Researcher: How does a minibinder hold on to a helical surface where greasy side chains lie among charged and polar ones? The target is an AcrR family transcriptional regulator from Bacillales.

Target sequence: MKRKKLERPELMRVTEKLLLEQGYGGFNFSALSTLLEIGRSTLYEYYASKDDLIADYMNELMVNYTDELSTIVAHKDAKEQLLKLIELMIKYTHIHSILRIIPLLQSDSDVVTKMKQTFIEDHLHIIKKIIDIVENGKQANVIREEIPTDVLVNLLFNTINKPTSLKMDNQAWAKWVWEIIYIGIEPKGN

Starting binder, 85 residues: MKVIYPEKLTITLLSFIKKVFELIEEYPDEKVIIRVKFGNAPITITLDGGKIKAEIDDDRALDYLVNYLSLEVKIEIELAEKEKR

Folding the sequences together gives this model.
């Protein structure tokens, strides 16, 4: 009998799918192993509980978001930085649904505890980088200097999420969000 | 341990985040302890050598981070004993 080998990218993709479709309560190793076409015992070789797997997934989500954001921060063009930031925030719009799972985790394992602490630490860095992108845009005269940074950052967090009922892909949503926001923030008279 | 700010300074979350990174630059060789409440959920943040460490007792602190709008935080900032060289 040939045993299917568990690959981490497939595991994380199916984990995310199951969490988003079924929520915390519908997530279990029986459902997950069926979707992955593996034995349930194979999952237990890697993870003591579903909460440990969910914590590992959340850590990977934050690493991927932070890595992409760091690439944006390194970009030379301040206008392109701002556009790419909006696109990134929309790409990860599902992050809010995932965050609502964190209080539901029932394990107090070291893995889950560290995930919660690391998440806070990473979130502070992420918001600082977002502040820096806006400040850089003001210094480069891409964003009007009189616009308070706090107002713009709050607007970005409040307006970026696409309603799930809207039949528009994320790229089209990002384009319209960009056009509406940028007209309001660009320097006047150019 | 020294308390830099007196009790119960109330500021916006964005101002708090700016302050965290200002303290890292202002006290690069010292351990800084920040006691902050996101709503009523306490968090202890330790700044040590530019590293940020968070300790939470109440998972609701994570929910408040999702809702950045108008979140006001109460902070108390302390300088911990300086690490030996």
């Amino acid at each position: 009998m040939k045993r299917k080998k568990l690959e981490r990218p497939e595991l994380m993709r199916v984990t995310e799918k199951l969490l988003l479709e079924q929520g915390y309560g519908g997530f279990n190793f029986s459902a997950l192993s069926t979707l992955l076409e593996i034995g349930r015992s194979t999952l237990y070789e890697y993870y003591a509980s579903k909460d440990d797997l969910i914590a590992d997934y959340m850590n990977e989500l934050m690493v991927n978001y932070t890595d992409e954001l760091s690439t944006i921060v390194a970009h030379k063009d301040a206008k392109e930085q701002l556009l790419k930031l909006i696109e990134l925030m929309i790409k990860y719009t599902h992050i809010h649904s995932i965050l609502r799972i964190i209080p539901l985790l029932q394990s107090d394992s070291d893995v889950v505890t560290k995930m919660k602490q690391t998440f806070i630490e990473d979130h502070l860095h992420i918001i600082k980088k977002i502040i820096d992108i806006v400040e850089n845009g003001k210094q480069a005269n891409v964003i009007r200097e009189e616009i308070p940074t706090d107002v713009l950052v709050n607007l970005l967090f409040n307006t970026i999420n696409k309603p799930t009922s809207l039949k528009m892909d994320n790229q089209a949503w990002a384009k319209w969000v960009w056009e509406i926001i940028y007209i309001g923030i660009e320097p006047k008279g150019n | 341990m020294k308390v830099i700010y007196p009790e119960k300074l109330t500021i916006t979350l964005l101002s708090f985040i700016k302050k965290v990174f200002e303290l890292i630059e202002e006290y690069p060789d010292e351990k800084v302890i920040i006691r902050v409440k996101f709503g009523n959920a306490p968090i202890t943040i330790t700044l040590d050598g530019g590293k940020i460490k968070a300790e939470i007792d109440d998972d609701r602190a994570l929910d408040y981070l999702v809702n950045y709008l108008s979140l006001e935080v109460k902070i108390e900032i302390e300088l911990a004993e300086k690490e030996k060289r």

Modeller: It has to cover hydrocarbon without stranding charges away from water. This binder starts out using two helices and a strand. Every structure and binding effect here is a computational prediction, with nothing measured.

Researcher: Should I expect I17L with D63F to boost binding?

Modeller: No, expect a steep decline. Binder I17, in helix 1, rests against target L124, I127 and K128, while binder D63 only grazes target P103. The mutant has no reliable placement, so its contacts cannot tell us which substitution is responsible.

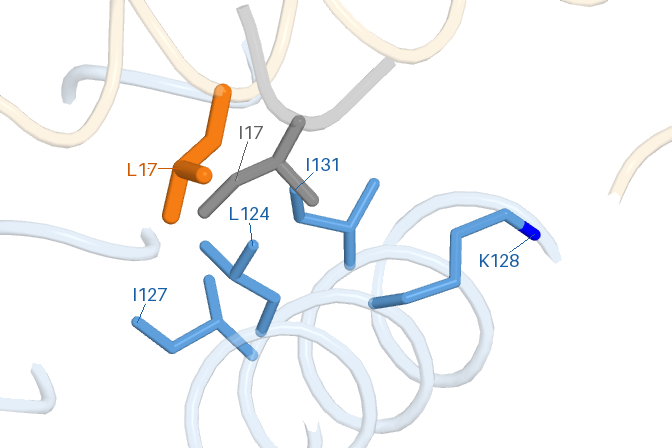
I17L near target L124, I127, K128 and I131, with the old side chain gray, the new one orange and target residues blue. In every panel, a dashed line is a polar contact in that particular model; only those that persist from model to model count as bonds in the text.

Researcher: How does L62V compare with the running best?

Modeller: It is predicted to bind better and becomes the running best. In helix 2, valine keeps target K116, F119 and I120 but gives up I102. Binder L14, I52 and I56 gain contacts, so the shorter side chain may let the binder settle differently.

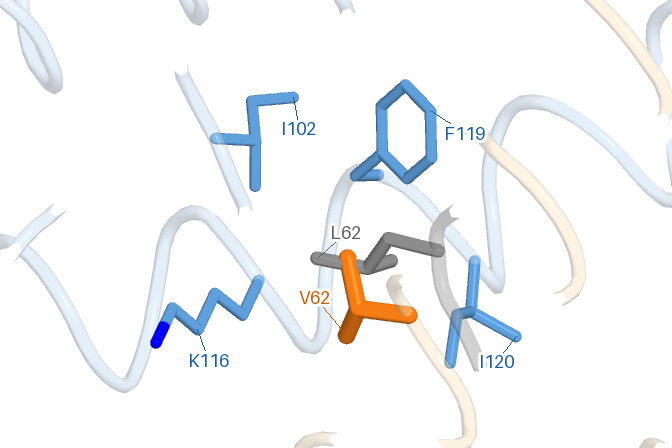
L62V beside target I102, K116, F119 and I120.

Researcher: Would L69M hurt how the binder sticks?

Modeller: No, likely no real effect, and leucine stays. This loop leucine touches target L99, F119, H123 and F157, with a backbone hydrogen bond to H96. Methionine meets I127 and F157, suggesting some freedom in how the loop packs.

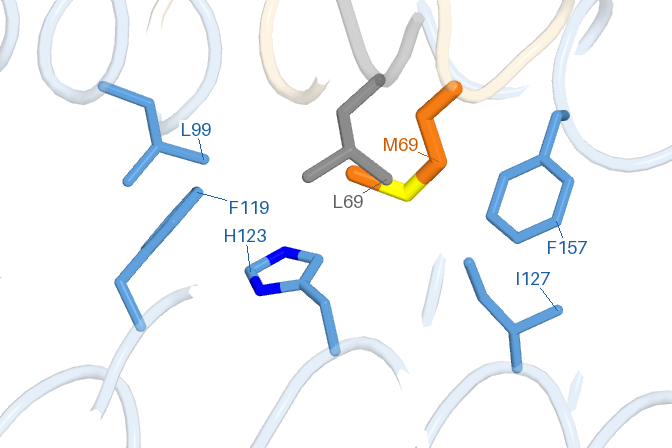
L69M with target L99, F119, H123, I127 and F157.

Researcher: Should K53R strengthen binding?

Modeller: No, expect no change, so it is not kept. Both side chains, on strand 4, merely brush target E121, forming no salt bridge despite their positive charge.

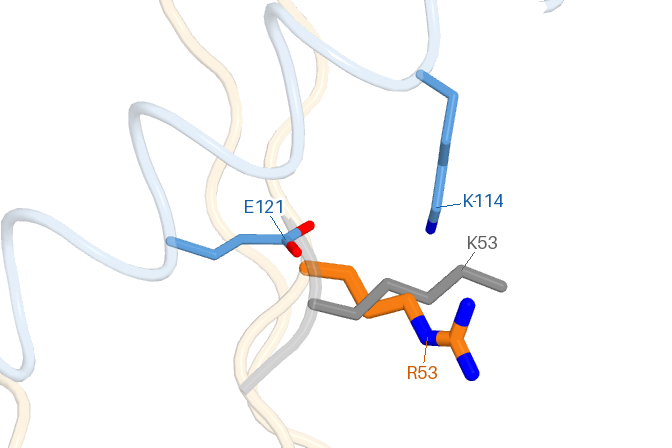
K53R near target K114 and E121.

Researcher: How does I52T with V66W compare?

Modeller: It falls short of the running best in predicted affinity. On strand 4, threonine trades packing against target L124 and H125 for a hydrogen bond to H125. In helix 2, tryptophan meets target H96 and R100, where valine covers L99, I102 and F119. Either loss of hydrophobic contact could be the cost.

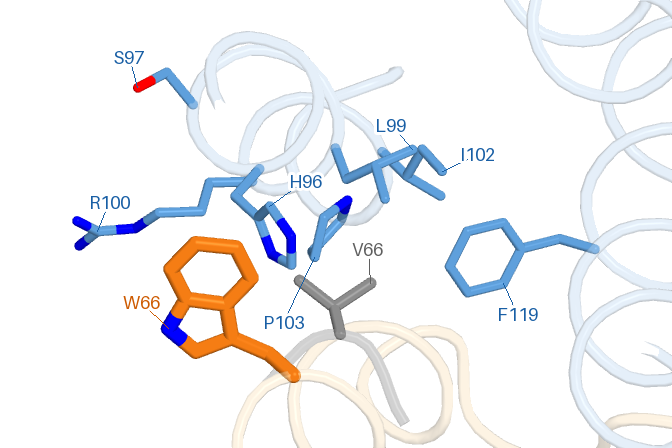
V66W among target H96, L99, R100, I102 and F119.

Researcher: Would L14A with I45K hurt?

Modeller: Yes, it is predicted to hurt badly, leaving no dependable bound arrangement. Binder L14, in helix 1, covers target I131, D150 and V153, and binder I45, on strand 3, skims target I120 and L124. Alanine may leave a gap, and lysine may put charge beside a greasy patch.

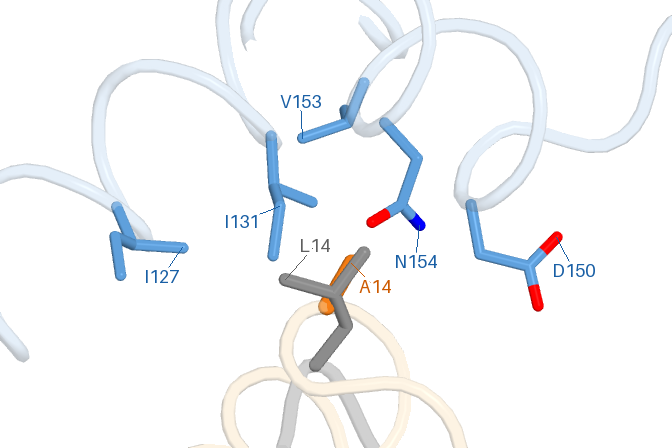
L14A facing target I131, D150 and V153.

Researcher: Should I expect a boost from K18R with K53Y?

Modeller: Yes, a boost is likely, and both join L62V in the running best. Arginine in helix 1 preserves lysine's contact with target I131 and salt bridge to D150. Tyrosine still hardly reaches target E121. Other contacts shift both ways, so neither the cause nor the responsible substitution is clear.

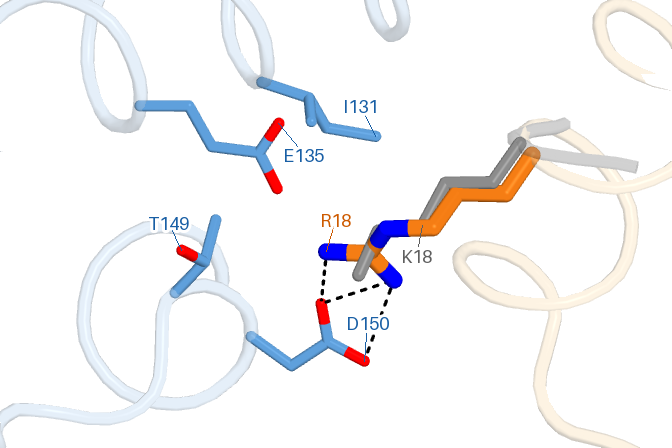
K18R near target I131, E135, T149 and D150.

Researcher: Where does F21L with L65V stand against the running best?

Modeller: Far below it in predicted affinity. Binder F21, in helix 1, lies across target L124, H125 and K128, whereas leucine touches K128 and I131. Binder position 65, in helix 2, keeps target I120 and H123. That points toward the lost ring, without isolating it.

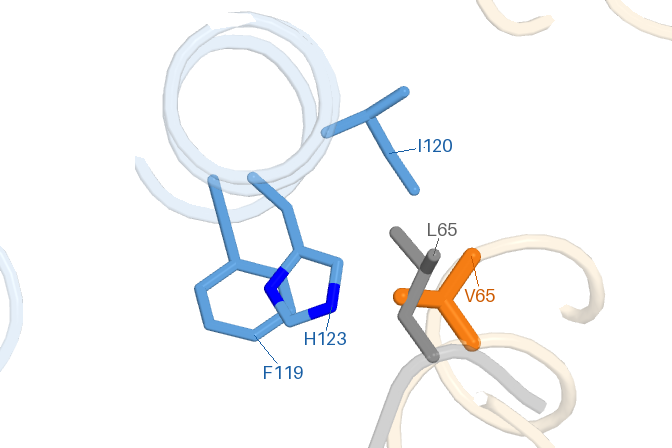
L65V beside target F119, I120 and H123.

Researcher: Would I17W with Y68S weaken binding?

Modeller: Yes, a large loss is predicted. Tryptophan retains target L124 and I127, drops K128 and hydrogen bonds to H123. Binder loop position 68 has no lasting contact either way. Binder F21 and L69 lose target H125 and F157 respectively, perhaps because the bulky ring shifts the fit.

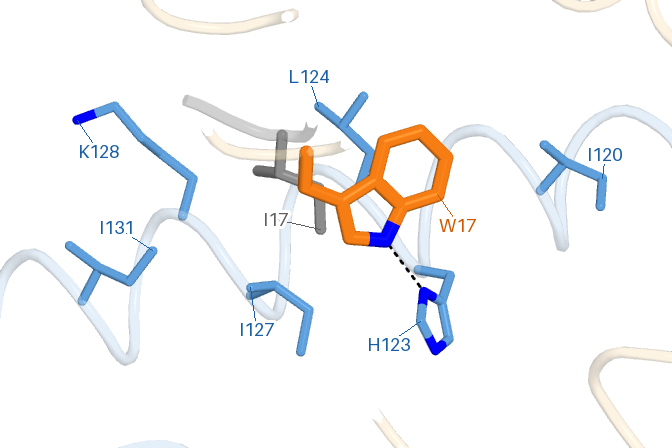
I17W among target H123, L124, I127 and K128.

Researcher: Should I52D with A61P improve binding?

Modeller: No, expect a sharp drop, with no trustworthy placement. Aspartate puts charge where isoleucine covers target L124 and H125. Binder A61 scarcely meets target I120, but proline could distort helix 2. Either might be enough.

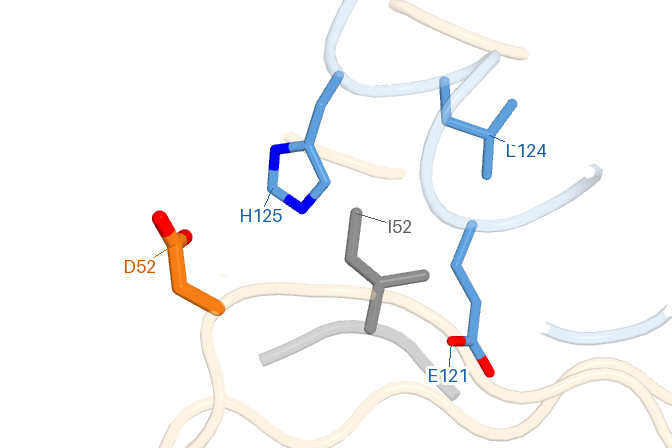
I52D, laid onto the earlier design's pose, near target E121, L124 and H125.

Researcher: How does F21H with I52E compare?

Modeller: Its predicted binding falls far short. Histidine keeps target K128 and hydrogen bonds to it, while glutamate only skims the surface. Both positions stop packing against target L124 and H125, which suggests that polar groups replace this hydrophobic cover poorly.

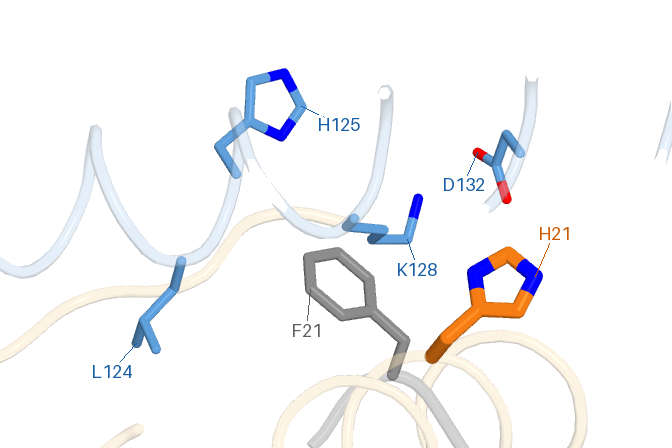
F21H with target L124, H125, K128 and D132.

Researcher: Would A54L hurt?

Modeller: Yes, it is predicted to hurt greatly. This strand 4 position still touches target I120 and E121, but its backbone hydrogen bond moves from E121 to Q117, and binder I56 loses target K116. The larger side chain probably pushes the strand out of place.

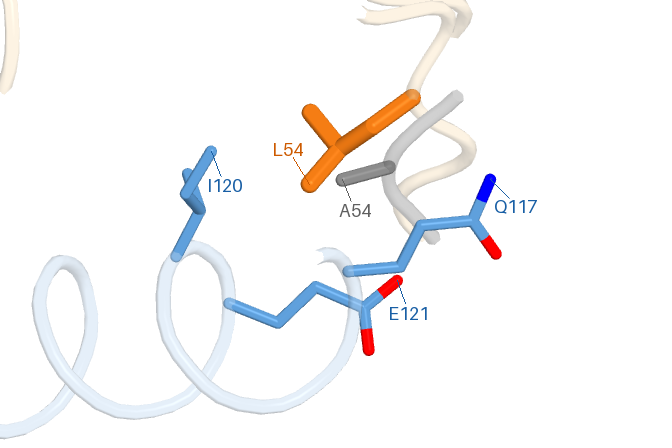
A54L beside target Q117, I120 and E121.

Researcher: Should I expect tighter binding from L13N with V62I?

Modeller: Yes, a gain is predicted, and both enter the running best. Position 13, in helix 1, has no stable target contact before or after. Isoleucine keeps target I102, K116 and I120 but loses F119. Among other shifts, binder D63 gains a salt bridge to target R100. That may help, though neither substitution can be credited alone.

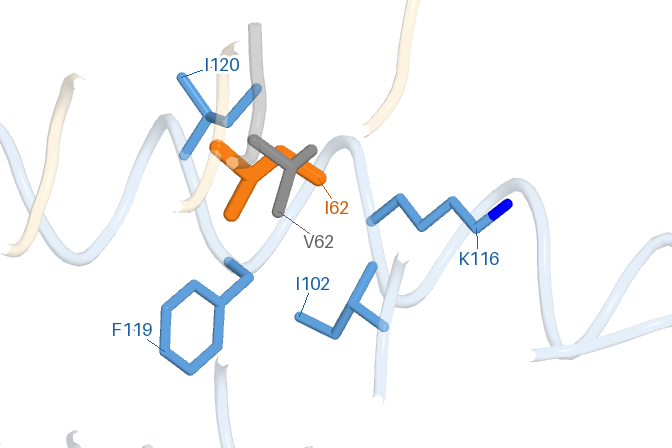
V62I with target I102, K116, F119 and I120.

Researcher: How does the mutant with L14I and F21Y compare?

Modeller: It trails far behind in predicted affinity. Isoleucine keeps target D150 and V153 but loses I131, and tyrosine keeps K128 but loses L124 and H125. A moved branch or an added hydroxyl may be enough to spoil the fit of helix 1.

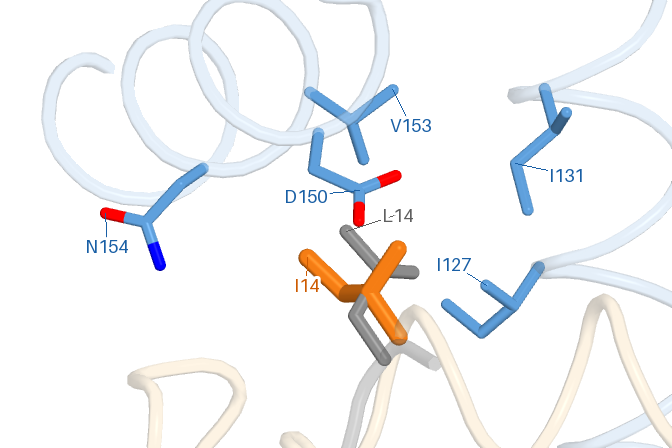
L14I facing target I131, D150 and V153.

Researcher: Would I62L weaken the hold?

Modeller: No, likely no real effect, so isoleucine stays. Both touch target I102, K116 and I120. Since valine earlier outperforms leucine, either the preference depends on the surrounding sequence or L13N contributes to the paired gain.

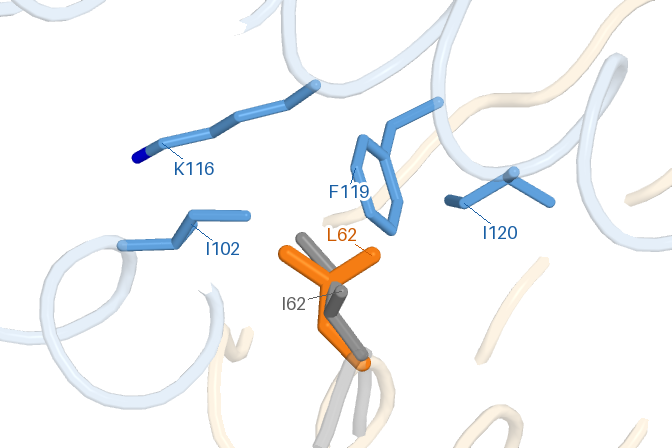
I62L beside target I102, K116, F119 and I120.

Researcher: Should I56T with S70A boost binding?

Modeller: No, expect a decline. On strand 4, isoleucine lies against target K116, Q117 and I120, while threonine just grazes I120. In the loop, alanine loses serine's hydrogen bond to target N154. Either loss could matter.

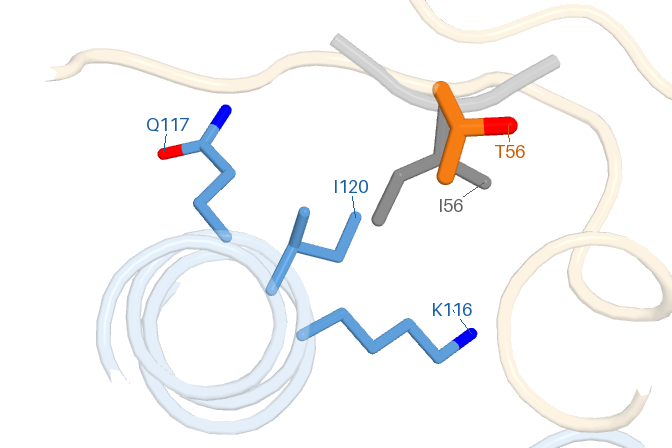
I56T near target K116, Q117 and I120.

Researcher: Which design is best overall?

Modeller: The one carrying L13N, K18R, K53Y and L62I relative to the start. It is predicted to bind far better than the starting binder, with a confidently modelled interface.

Final sequence: MKVIYPEKLTITNLSFIRKVFELIEEYPDEKVIIRVKFGNAPITITLDGGKIYAEIDDDRAIDYLVNYLSLEVKIEIELAEKEKR

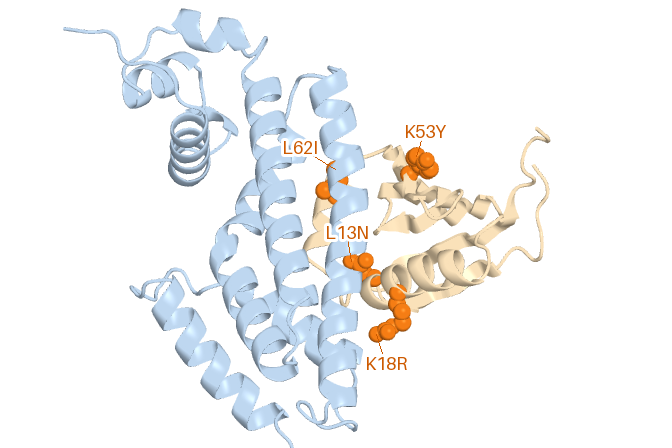
The final complex, with the target pale blue, the binder pale orange and side chains that differ from the start as orange spheres.

Researcher: What does this target want from a binder?

Modeller: The predictions favor closely fitted hydrophobic cover over target I120, L124, H125, I127 and I131, supplied by binder L14, I17, F21, I52, I56 and L65. They favor a small alanine at binder position 54, whose backbone bonds to target E121. Binder position 62 accepts branched aliphatic side chains, and 69 takes leucine or methionine. Around that core, binder R18, D59 and D63 pair with target D150, K116 and R100 respectively, and binder S70 hydrogen bonds to target N154.

On the binder, the predictions argue against extra bulk at 17, 54 or 66, polar replacements at 52 or 56, and even conservative changes at 14, 17 or 21. Only the warning about 54 rests on a single substitution, so the others are less certain.